# Reading a Nanobody Interface on a MazG-Type Enzyme, Mutation by Mutation

## The starting design and how it sits

The target is the putative catalytic core domain of a MazG-type NTP pyrophosphohydrolase from Nitrospira; enzymes of this family cleave nucleoside triphosphates, releasing pyrophosphate. The binder is a nanobody, a single antibody domain that meets its target mostly through three loops, CDR1, CDR2 and CDR3. Both chains are numbered sequentially from their first residue.

Target sequence: MDANELSVVRGLINEAGRWHRESIAAHERGDDVGFNHAQEMFLRFGERINEMLGMTPPNWDEVVRLSEELSSATPKSL

Starting binder sequence: EVQLVESGGGVVQPGGSLRLSCVASRITVSRIAMAWYRQTPGNQRDWLATILIFGTKLYADSVKGRFTVSRDNAKNTVYLQMNSLRPEDTALYYCRDKKNGYWGQGTLVTVSS

Every structure and every verdict on binding here comes from computation, not from a laboratory measurement.

In the starting model, the nanobody lies against helices of the target. From CDR1, binder Arg31 forms a salt bridge with target Glu47, and Ala33 rests on Phe35. CDR2 supplies most of the contact. Thr50 and Thr56 hydrogen-bond to His27 and His20, Leu52 touches Phe35, Ile53 sits by Gln39, and Leu58 covers Ile24 and His27. Phe54 fills a greasy patch made by Phe42, Leu43, Trp60 and Val64. Framework residue Trp47 also leans on His27. From CDR3, Lys98 pairs with Asp32 and lies along Phe35.

Each step below changes the reference, meaning the best design so far. Try to guess each answer before reading the solution.

## Step 1: Leu58Lys

Problem: Leu58, in CDR2, lies against target Ile24 and His27. The mutation replaces its oily side chain with a long, positively charged one. Where does the Leu58Lys variant stand relative to the reference in predicted binding?

Solution: Far behind it, according to the prediction, so the reference is unchanged. The model offers no interface trustworthy enough to read contacts from. A likely reason is that lysine's charge is poorly served beside nonpolar Ile24, where leucine fits naturally.

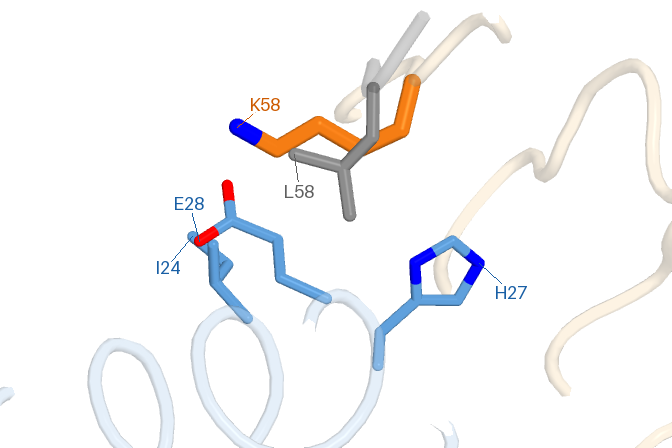
Close-up of Leu58Lys, with the old side chain gray, the new one orange and target residues Ile24, His27 and Glu28 blue. Only one of the repeated predictions is pictured each time, with dashes for its possible hydrogen bonds; some don't hold up in repeat predictions, and the text doesn't count them.

## Step 2: Lys98Asn

Problem: Lys98, in CDR3, makes a salt bridge with target Asp32 and lies along Phe35. Asparagine is shorter and polar but carries no charge. Does the Lys98Asn variant hold on to the target more tightly?

Solution: Seemingly not; its grip is predicted to loosen greatly, and the reference stays. No reliable pose comes out of the modelling. The probable cause is the lost positive charge, since asparagine cannot form a salt bridge with Asp32.

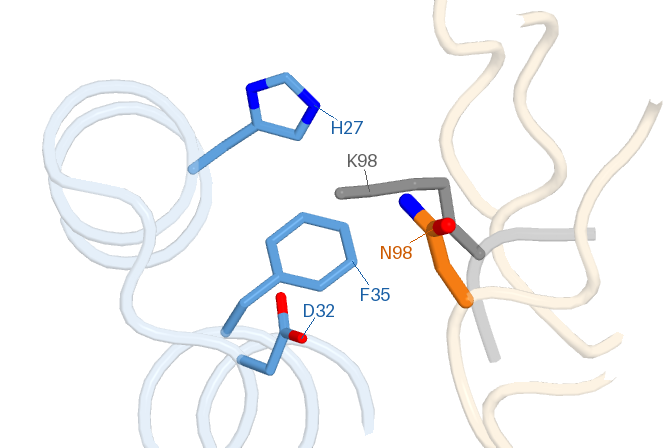
Close-up of Lys98Asn with target residues His27, Asp32 and Phe35.

## Step 3: Thr56Pro

Problem: Thr56, in CDR2, hydrogen-bonds to target His20 and rests against it. Proline gives up the hydroxyl group for a compact, nonpolar ring. Where does the Thr56Pro variant land relative to the reference?

Solution: Above it, by a plain margin in the prediction, so the Pro56 design becomes the reference. Pro56 touches His20 and Trp60, and neighboring Phe54 gains Gly46 while losing Val64. Thr50 drops its contact and hydrogen bond with His27. With two hydrogen bonds gone, the contacts alone don't clearly explain the gain.

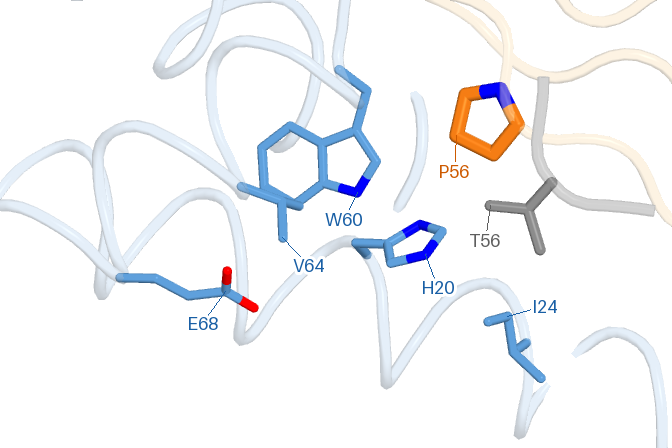
Close-up of Thr56Pro with target residues His20, Ile24, Trp60, Val64 and Glu68.

## Step 4: Phe54Gly, Gly55Tyr and Lys98Arg

Problem: Three mutations arrive together. Phe54 touches target Phe42, Leu43, Gly46, Pro58 and Trp60, and its backbone bonds to that of Trp60. Gly55 has no steady contact. Lys98 keeps its salt bridge with Asp32 and its place on Phe35, with a backbone hydrogen bond to Asn36. Is the combination expected to increase the binder's affinity for the target?

Solution: Yes, a plain increase is expected, and all three mutations carry forward. Gly54 keeps only slight contact. Tyr55 now lies against Asp61, Val64, Arg65 and Glu68, hydrogen-bonds to Glu68, and makes backbone hydrogen bonds to His20 and Asp61. Arg98 retains the contacts of Lys98 and adds a hydrogen bond to His27. The new tyrosine contacts may outweigh those lost with phenylalanine, but the three effects can't be separated.

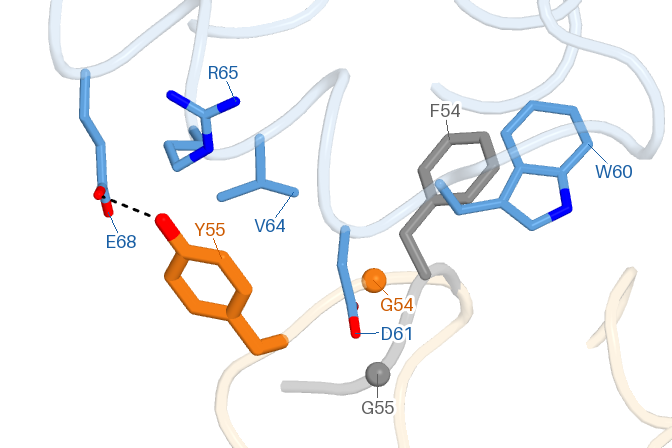
Close-up of Phe54Gly and Gly55Tyr, the old binder laid onto the new pose, with target residues Trp60, Asp61, Val64, Arg65 and Glu68.

## Step 5: Leu52Ile, Gly54Arg and Tyr55Trp

Problem: All three mutations fall in CDR2. Leu52 touches target Ile24 and Phe35, Gly54 makes only light contact, and Tyr55 holds the Asp61-to-Glu68 stretch described above. Where does this triple variant stand relative to the reference in predicted binding?

Solution: Far behind the reference, which is kept. The modelled complex is too uncertain to show what the new residues touch. Tryptophan lacks tyrosine's hydroxyl and is bulkier, which may hurt near Glu68, but the blame can't be assigned to any one change.

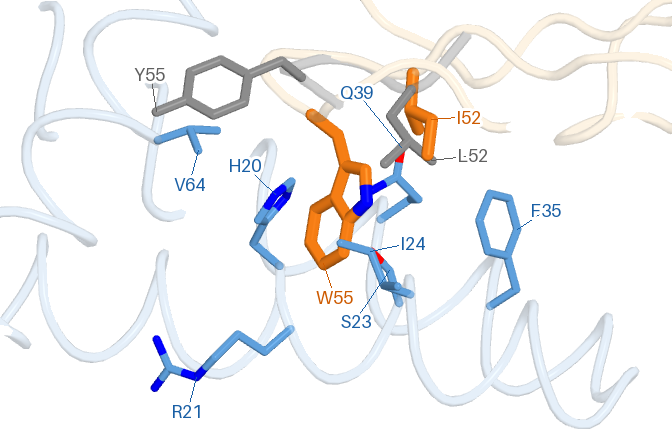
Close-up of Tyr55Trp and Leu52Ile, the variant laid onto the earlier design's pose, with target residues His20, Arg21, Ser23, Ile24, Phe35, Gln39 and Val64.

## Step 6: Leu58Lys in the new reference

Problem: The mutation from step 1 returns in a changed setting. Leu58 now touches only target His27, having lost its contact with Ile24. Does the Leu58Lys variant hold on to the target more tightly here?

Solution: Seemingly not; a much weaker grip is predicted, and the reference holds. Again no dependable pose results. Lysine's charge probably suits this spot poorly, as it brings a positive group to a place served by an uncharged, oily one.

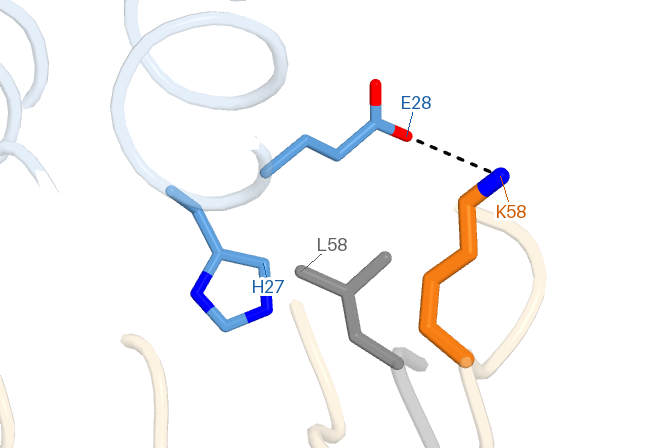
Close-up of Leu58Lys with target residues His27 and Glu28.

## Step 7: Tyr55Phe, Leu58Pro and Arg98Thr

Problem: Tyr55 hydrogen-bonds to target Glu68 and covers its neighbors, Leu58 touches His27, and Arg98 bridges to Asp32 while also reaching His27, Phe35 and Asn36. The mutations remove a hydroxyl, shrink an oily side chain and delete a charge. Where does the variant land relative to the reference?

Solution: Well below it in the prediction, so nothing carries forward. The model settles on no credible interface. Threonine cannot replace arginine's salt bridge with Asp32, a plausible contributor, though the three changes remain entangled.

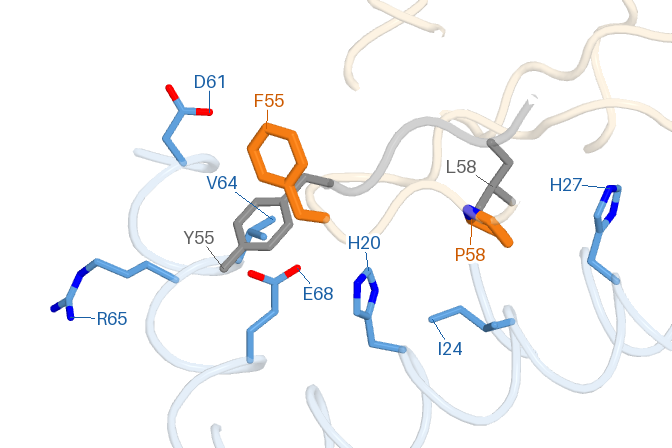
Close-up of Tyr55Phe and Leu58Pro with target residues His20, Ile24, His27, Asp61, Val64, Arg65 and Glu68.

## Step 8: Ser30Asp, Leu52Asp and Leu58Ile

Problem: Ser30, in CDR1, only grazes target Trp60. Leu52 lies on Ile24 and Phe35, and Leu58 on His27. Two mutations introduce negative charge, while the third merely reshapes an oily side chain. Is this set expected to increase the binder's affinity for the target?

Solution: No; a large decrease is expected, and the reference remains in place. The new contacts can't be read with any confidence. Aspartate at position 52 would set a charge against nonpolar Ile24 and Phe35, a likely penalty, but its share of the loss is unknown.

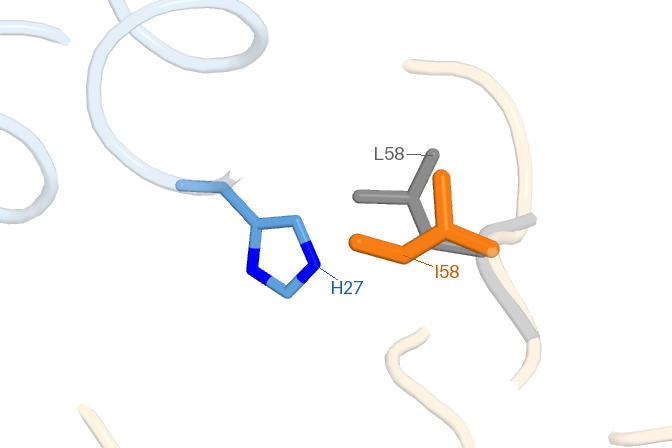
Close-up of Leu58Ile, the variant laid onto the earlier design's pose, with target residue His27.

## Step 9: Gly54Phe, Tyr55Gly and Arg98Ser

Problem: The first two mutations restore the starting residues at positions 54 and 55. Gly54 has little contact to lose, whereas Tyr55 spans target Asp61, Val64, Arg65 and Glu68. Arg98 carries the salt bridge to Asp32, and serine is small and uncharged. Where does the variant stand relative to the reference in predicted binding?

Solution: Far behind, so the reference is retained. No convincing pose is produced. The missing charge at position 98 probably matters, but the loss of tyrosine's side chain could matter too, and this step can't divide the blame.

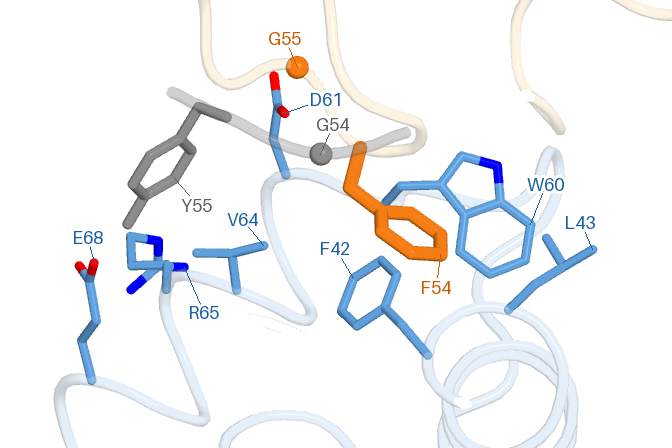
Close-up of Tyr55Gly and Gly54Phe, the variant laid onto the earlier design's pose, with target residues Phe42, Leu43, Trp60, Asp61, Val64, Arg65 and Glu68.

## Step 10: Ile53Leu, Leu58Val and Arg98Ala

Problem: Ile53 touches target Gln39, Phe42, Leu43 and Trp60, and its backbone hydrogen-bonds to Gln39. Leu58 touches His27, and Arg98 holds Asp32. Two oily residues are exchanged for similar ones, while arginine becomes a small, uncharged alanine. Does the variant hold on to the target more tightly?

Solution: Seemingly not; its predicted grip falls sharply, and the reference is unchanged. The model leaves the binder without a reliable placement. Losing the charge opposite Asp32 is the most drastic chemical change and perhaps the costliest, but the combination doesn't prove it.

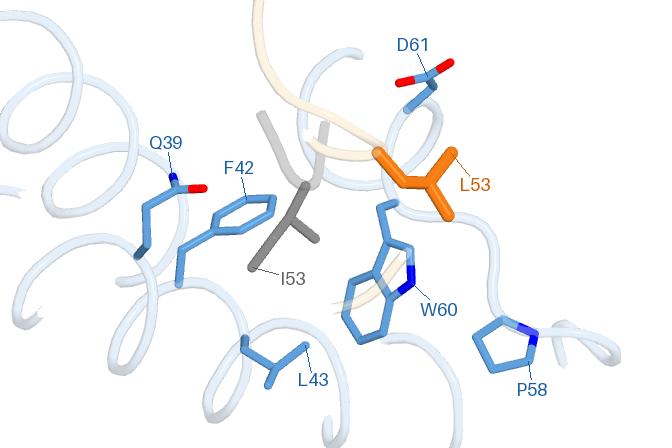
Close-up of Ile53Leu, the variant laid onto the earlier design's pose, with target residues Gln39, Phe42, Leu43, Pro58, Trp60 and Asp61.

## Step 11: Arg98Gly

Problem: Arg98 now changes alone. It bridges to target Asp32, hydrogen-bonds to His27, lies along Phe35, and has a backbone hydrogen bond to Asn36. Glycine removes the whole side chain. Where does the Arg98Gly variant land relative to the reference?

Solution: Far below it, the prediction says, so Arg98 stays. The modelling finds no pose worth trusting. With no other mutation present, the drop belongs to this position, and the likely reason is the loss of the charged side chain that pairs with Asp32.

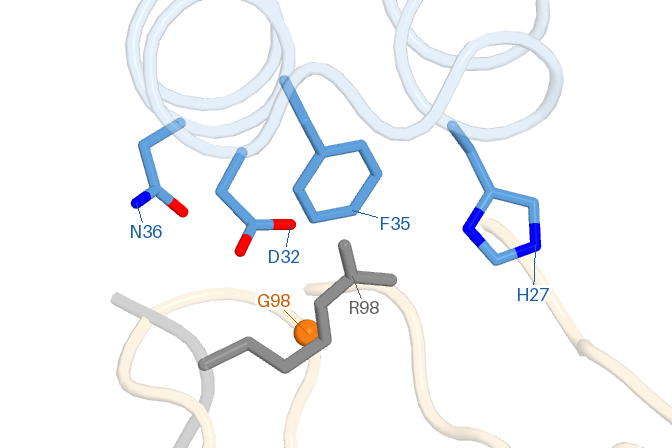
Close-up of Arg98Gly with target residues His27, Asp32, Phe35 and Asn36.

## Step 12: Tyr55Arg

Problem: Tyr55 touches target Asp61, Val64, Arg65 and Glu68, with a hydrogen bond to Glu68 and backbone hydrogen bonds to His20 and Asp61. Arginine swaps the aromatic ring for a long, positive side chain. Is Tyr55Arg expected to increase the binder's affinity for the target?

Solution: No; essentially no change is expected, and the reference keeps Tyr55. Arg55 preserves both backbone hydrogen bonds and the contacts with Asp61 and Val64, loses Arg65, and forms a salt bridge with Glu68. That new charge pairing plausibly compensates for the lost tyrosine contacts.

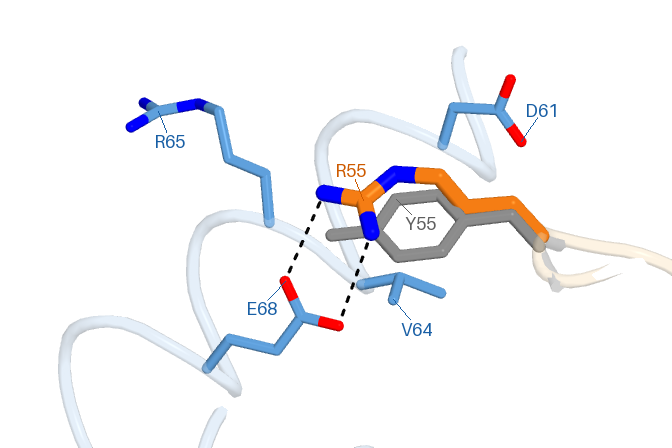
Close-up of Tyr55Arg with target residues Asp61, Val64, Arg65 and Glu68.

## Step 13: Tyr55Ile

Problem: The same tyrosine, with the same contacts, now gives way to isoleucine, which is oily, branched and unable to hydrogen-bond through its side chain. Where does the Tyr55Ile variant stand relative to the reference in predicted binding?

Solution: Far behind it, and the reference stays as it is. No confident set of contacts can be reported. Isoleucine offers nothing polar to Glu68, unlike tyrosine or arginine, which is the likely weakness.

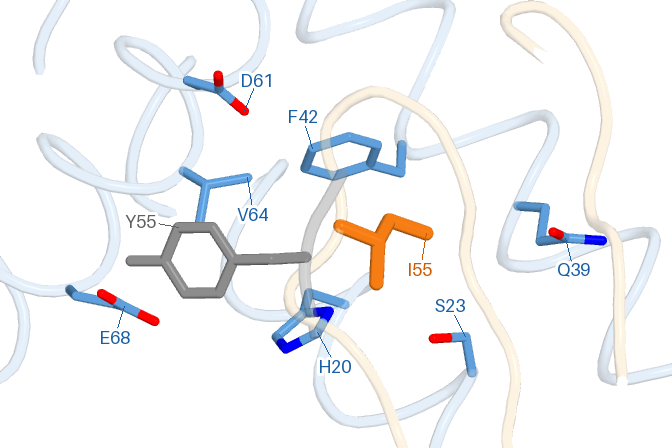
Close-up of Tyr55Ile with target residues His20, Ser23, Gln39, Phe42, Asp61, Val64 and Glu68.

## Step 14: Pro56Thr

Problem: Pro56 touches only target Ile24 in the present reference. The mutation brings back the threonine of the starting design, but now beside Gly54 and Tyr55. Does the Pro56Thr variant hold on to the target more tightly?

Solution: Seemingly yes; a plain improvement is predicted, and Thr56 enters the reference. It hydrogen-bonds to His20 and rests on it. Leu58 regains Ile24, and Leu52 trades Ile24 for Gln39, while Tyr55 loses its backbone hydrogen bond to His20. Threonine's polar group beside His20 probably helps in this setting.

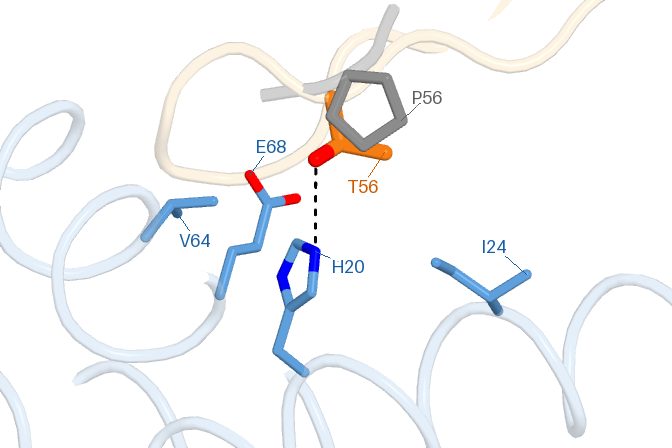
Close-up of Pro56Thr with target residues His20, Ile24, Val64 and Glu68.

## Step 15: Ile53Phe

Problem: Ile53 touches target Gln39, Phe42, Leu43 and Trp60, with a backbone hydrogen bond to Gln39. Phenylalanine is also oily, but larger and aromatic. Where does the Ile53Phe variant land relative to the reference?

Solution: Far below it in the prediction, so Ile53 remains. Phe53 still meets Phe42, Leu43 and Trp60 but loses Gln39 altogether, and Tyr55 lets go of Val64 and Glu68. The larger ring is probably too bulky for this spot.

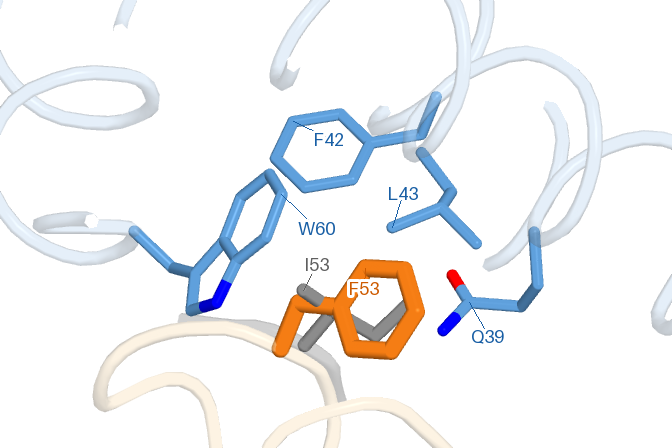
Close-up of Ile53Phe with target residues Gln39, Phe42, Leu43 and Trp60.

## Step 16: Arg98Ile

Problem: Arg98 combines a salt bridge to target Asp32, a hydrogen bond to His27, contact with Phe35 and a backbone hydrogen bond to Asn36. Isoleucine can offer only oily contact from its side chain. Is Arg98Ile expected to increase the binder's affinity for the target?

Solution: No; a large decrease is expected, and Arg98 is kept. Ile98 preserves the contact with Phe35 and the backbone bond to Asn36, but loses Asp32 and His27. Elsewhere, Tyr55 loses Glu68 and Leu58 loses Ile24. The missing charge is the likely main cause.

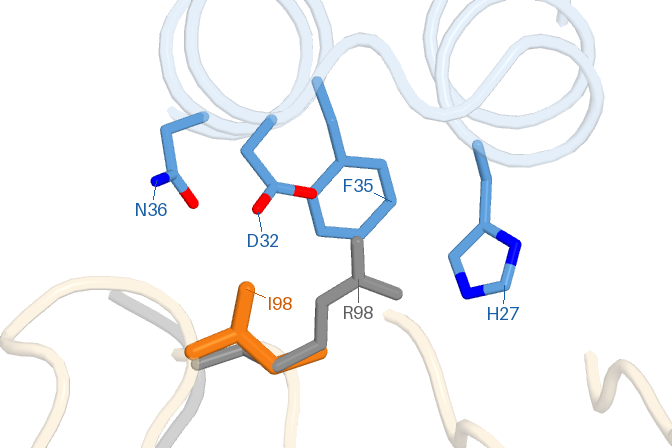
Close-up of Arg98Ile with target residues His27, Asp32, Phe35 and Asn36.

## Step 17: Ser30Phe, Leu52Met and Tyr55Glu

Problem: Ser30 grazes target Trp60, Leu52 touches Phe35 and Gln39, and Tyr55 touches Asp61, Val64, Arg65 and Glu68. The mutations add an aromatic ring, a longer oily side chain and a negative charge. Where does the variant stand relative to the reference in predicted binding?

Solution: Far behind it, so the reference is unchanged. Phe30 does settle on Trp60, and Met52 adds Ser23 and Ile24. Glu55, however, keeps only Asp61. Repulsion between its negative charge and those of Asp61 and Glu68 is a likely contributor, though the mutations weren't tested apart.

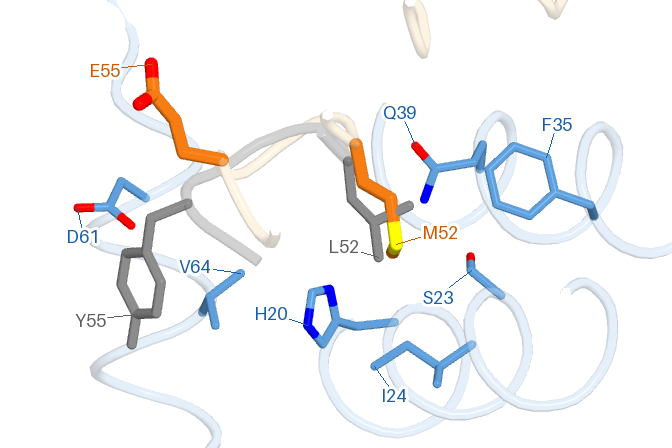
Close-up of Leu52Met and Tyr55Glu with target residues His20, Ser23, Ile24, Phe35, Gln39, Asp61 and Val64.

## The final design

The best design overall is the reference set in step 14. It differs from the start by Phe54Gly, Gly55Tyr and Lys98Arg, with threonine back at position 56, and is predicted to bind far better than the starting design.

Final binder sequence: EVQLVESGGGVVQPGGSLRLSCVASRITVSRIAMAWYRQTPGNQRDWLATILIGYTKLYADSVKGRFTVSRDNAKNTVYLQMNSLRPEDTALYYCRDRKNGYWGQGTLVTVSS

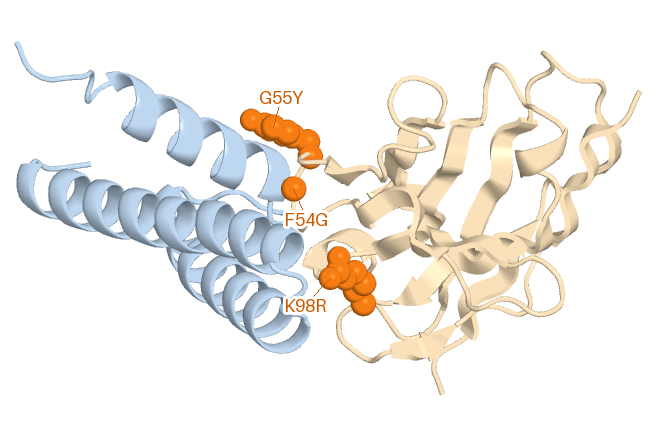
The whole final complex, with the target pale blue, the binder pale orange and the side chains that differ from the start as orange spheres.

## What this target wants from a binder

The predictions favor a positive charge at binder position 98, facing target Asp32. Asparagine, glycine and isoleucine each fare far worse there alone. Arginine is in the final design, but its advantage over lysine was never isolated.

At position 55, they favor a side chain that can reach Glu68 with a polar or positive group. Tyrosine and arginine come out level, while isoleucine falls far behind. Glutamate also looks unwise beside Asp61 and Glu68, though it was tried only in company.

Position 53 favors isoleucine against Phe42, Leu43 and Trp60, and phenylalanine appears too large. Position 58 favors leucine near Ile24 and His27; lysine fails in both settings. Other replacements at 58, and all those at 52, were tested only in losing combinations, so keeping leucine at both is the cautious choice.

Position 56 depends on its neighbors: proline is favored beside Phe54 and Gly55, threonine beside Gly54 and Tyr55. Glycine at 54 belongs to the successful combination, but its own effect is unknown.

Overall, the predictions favor oily side chains over the target's nonpolar patches, with positive or hydrogen-bonding groups facing its acids. They advise against removing the charge at 98, or placing one at 58.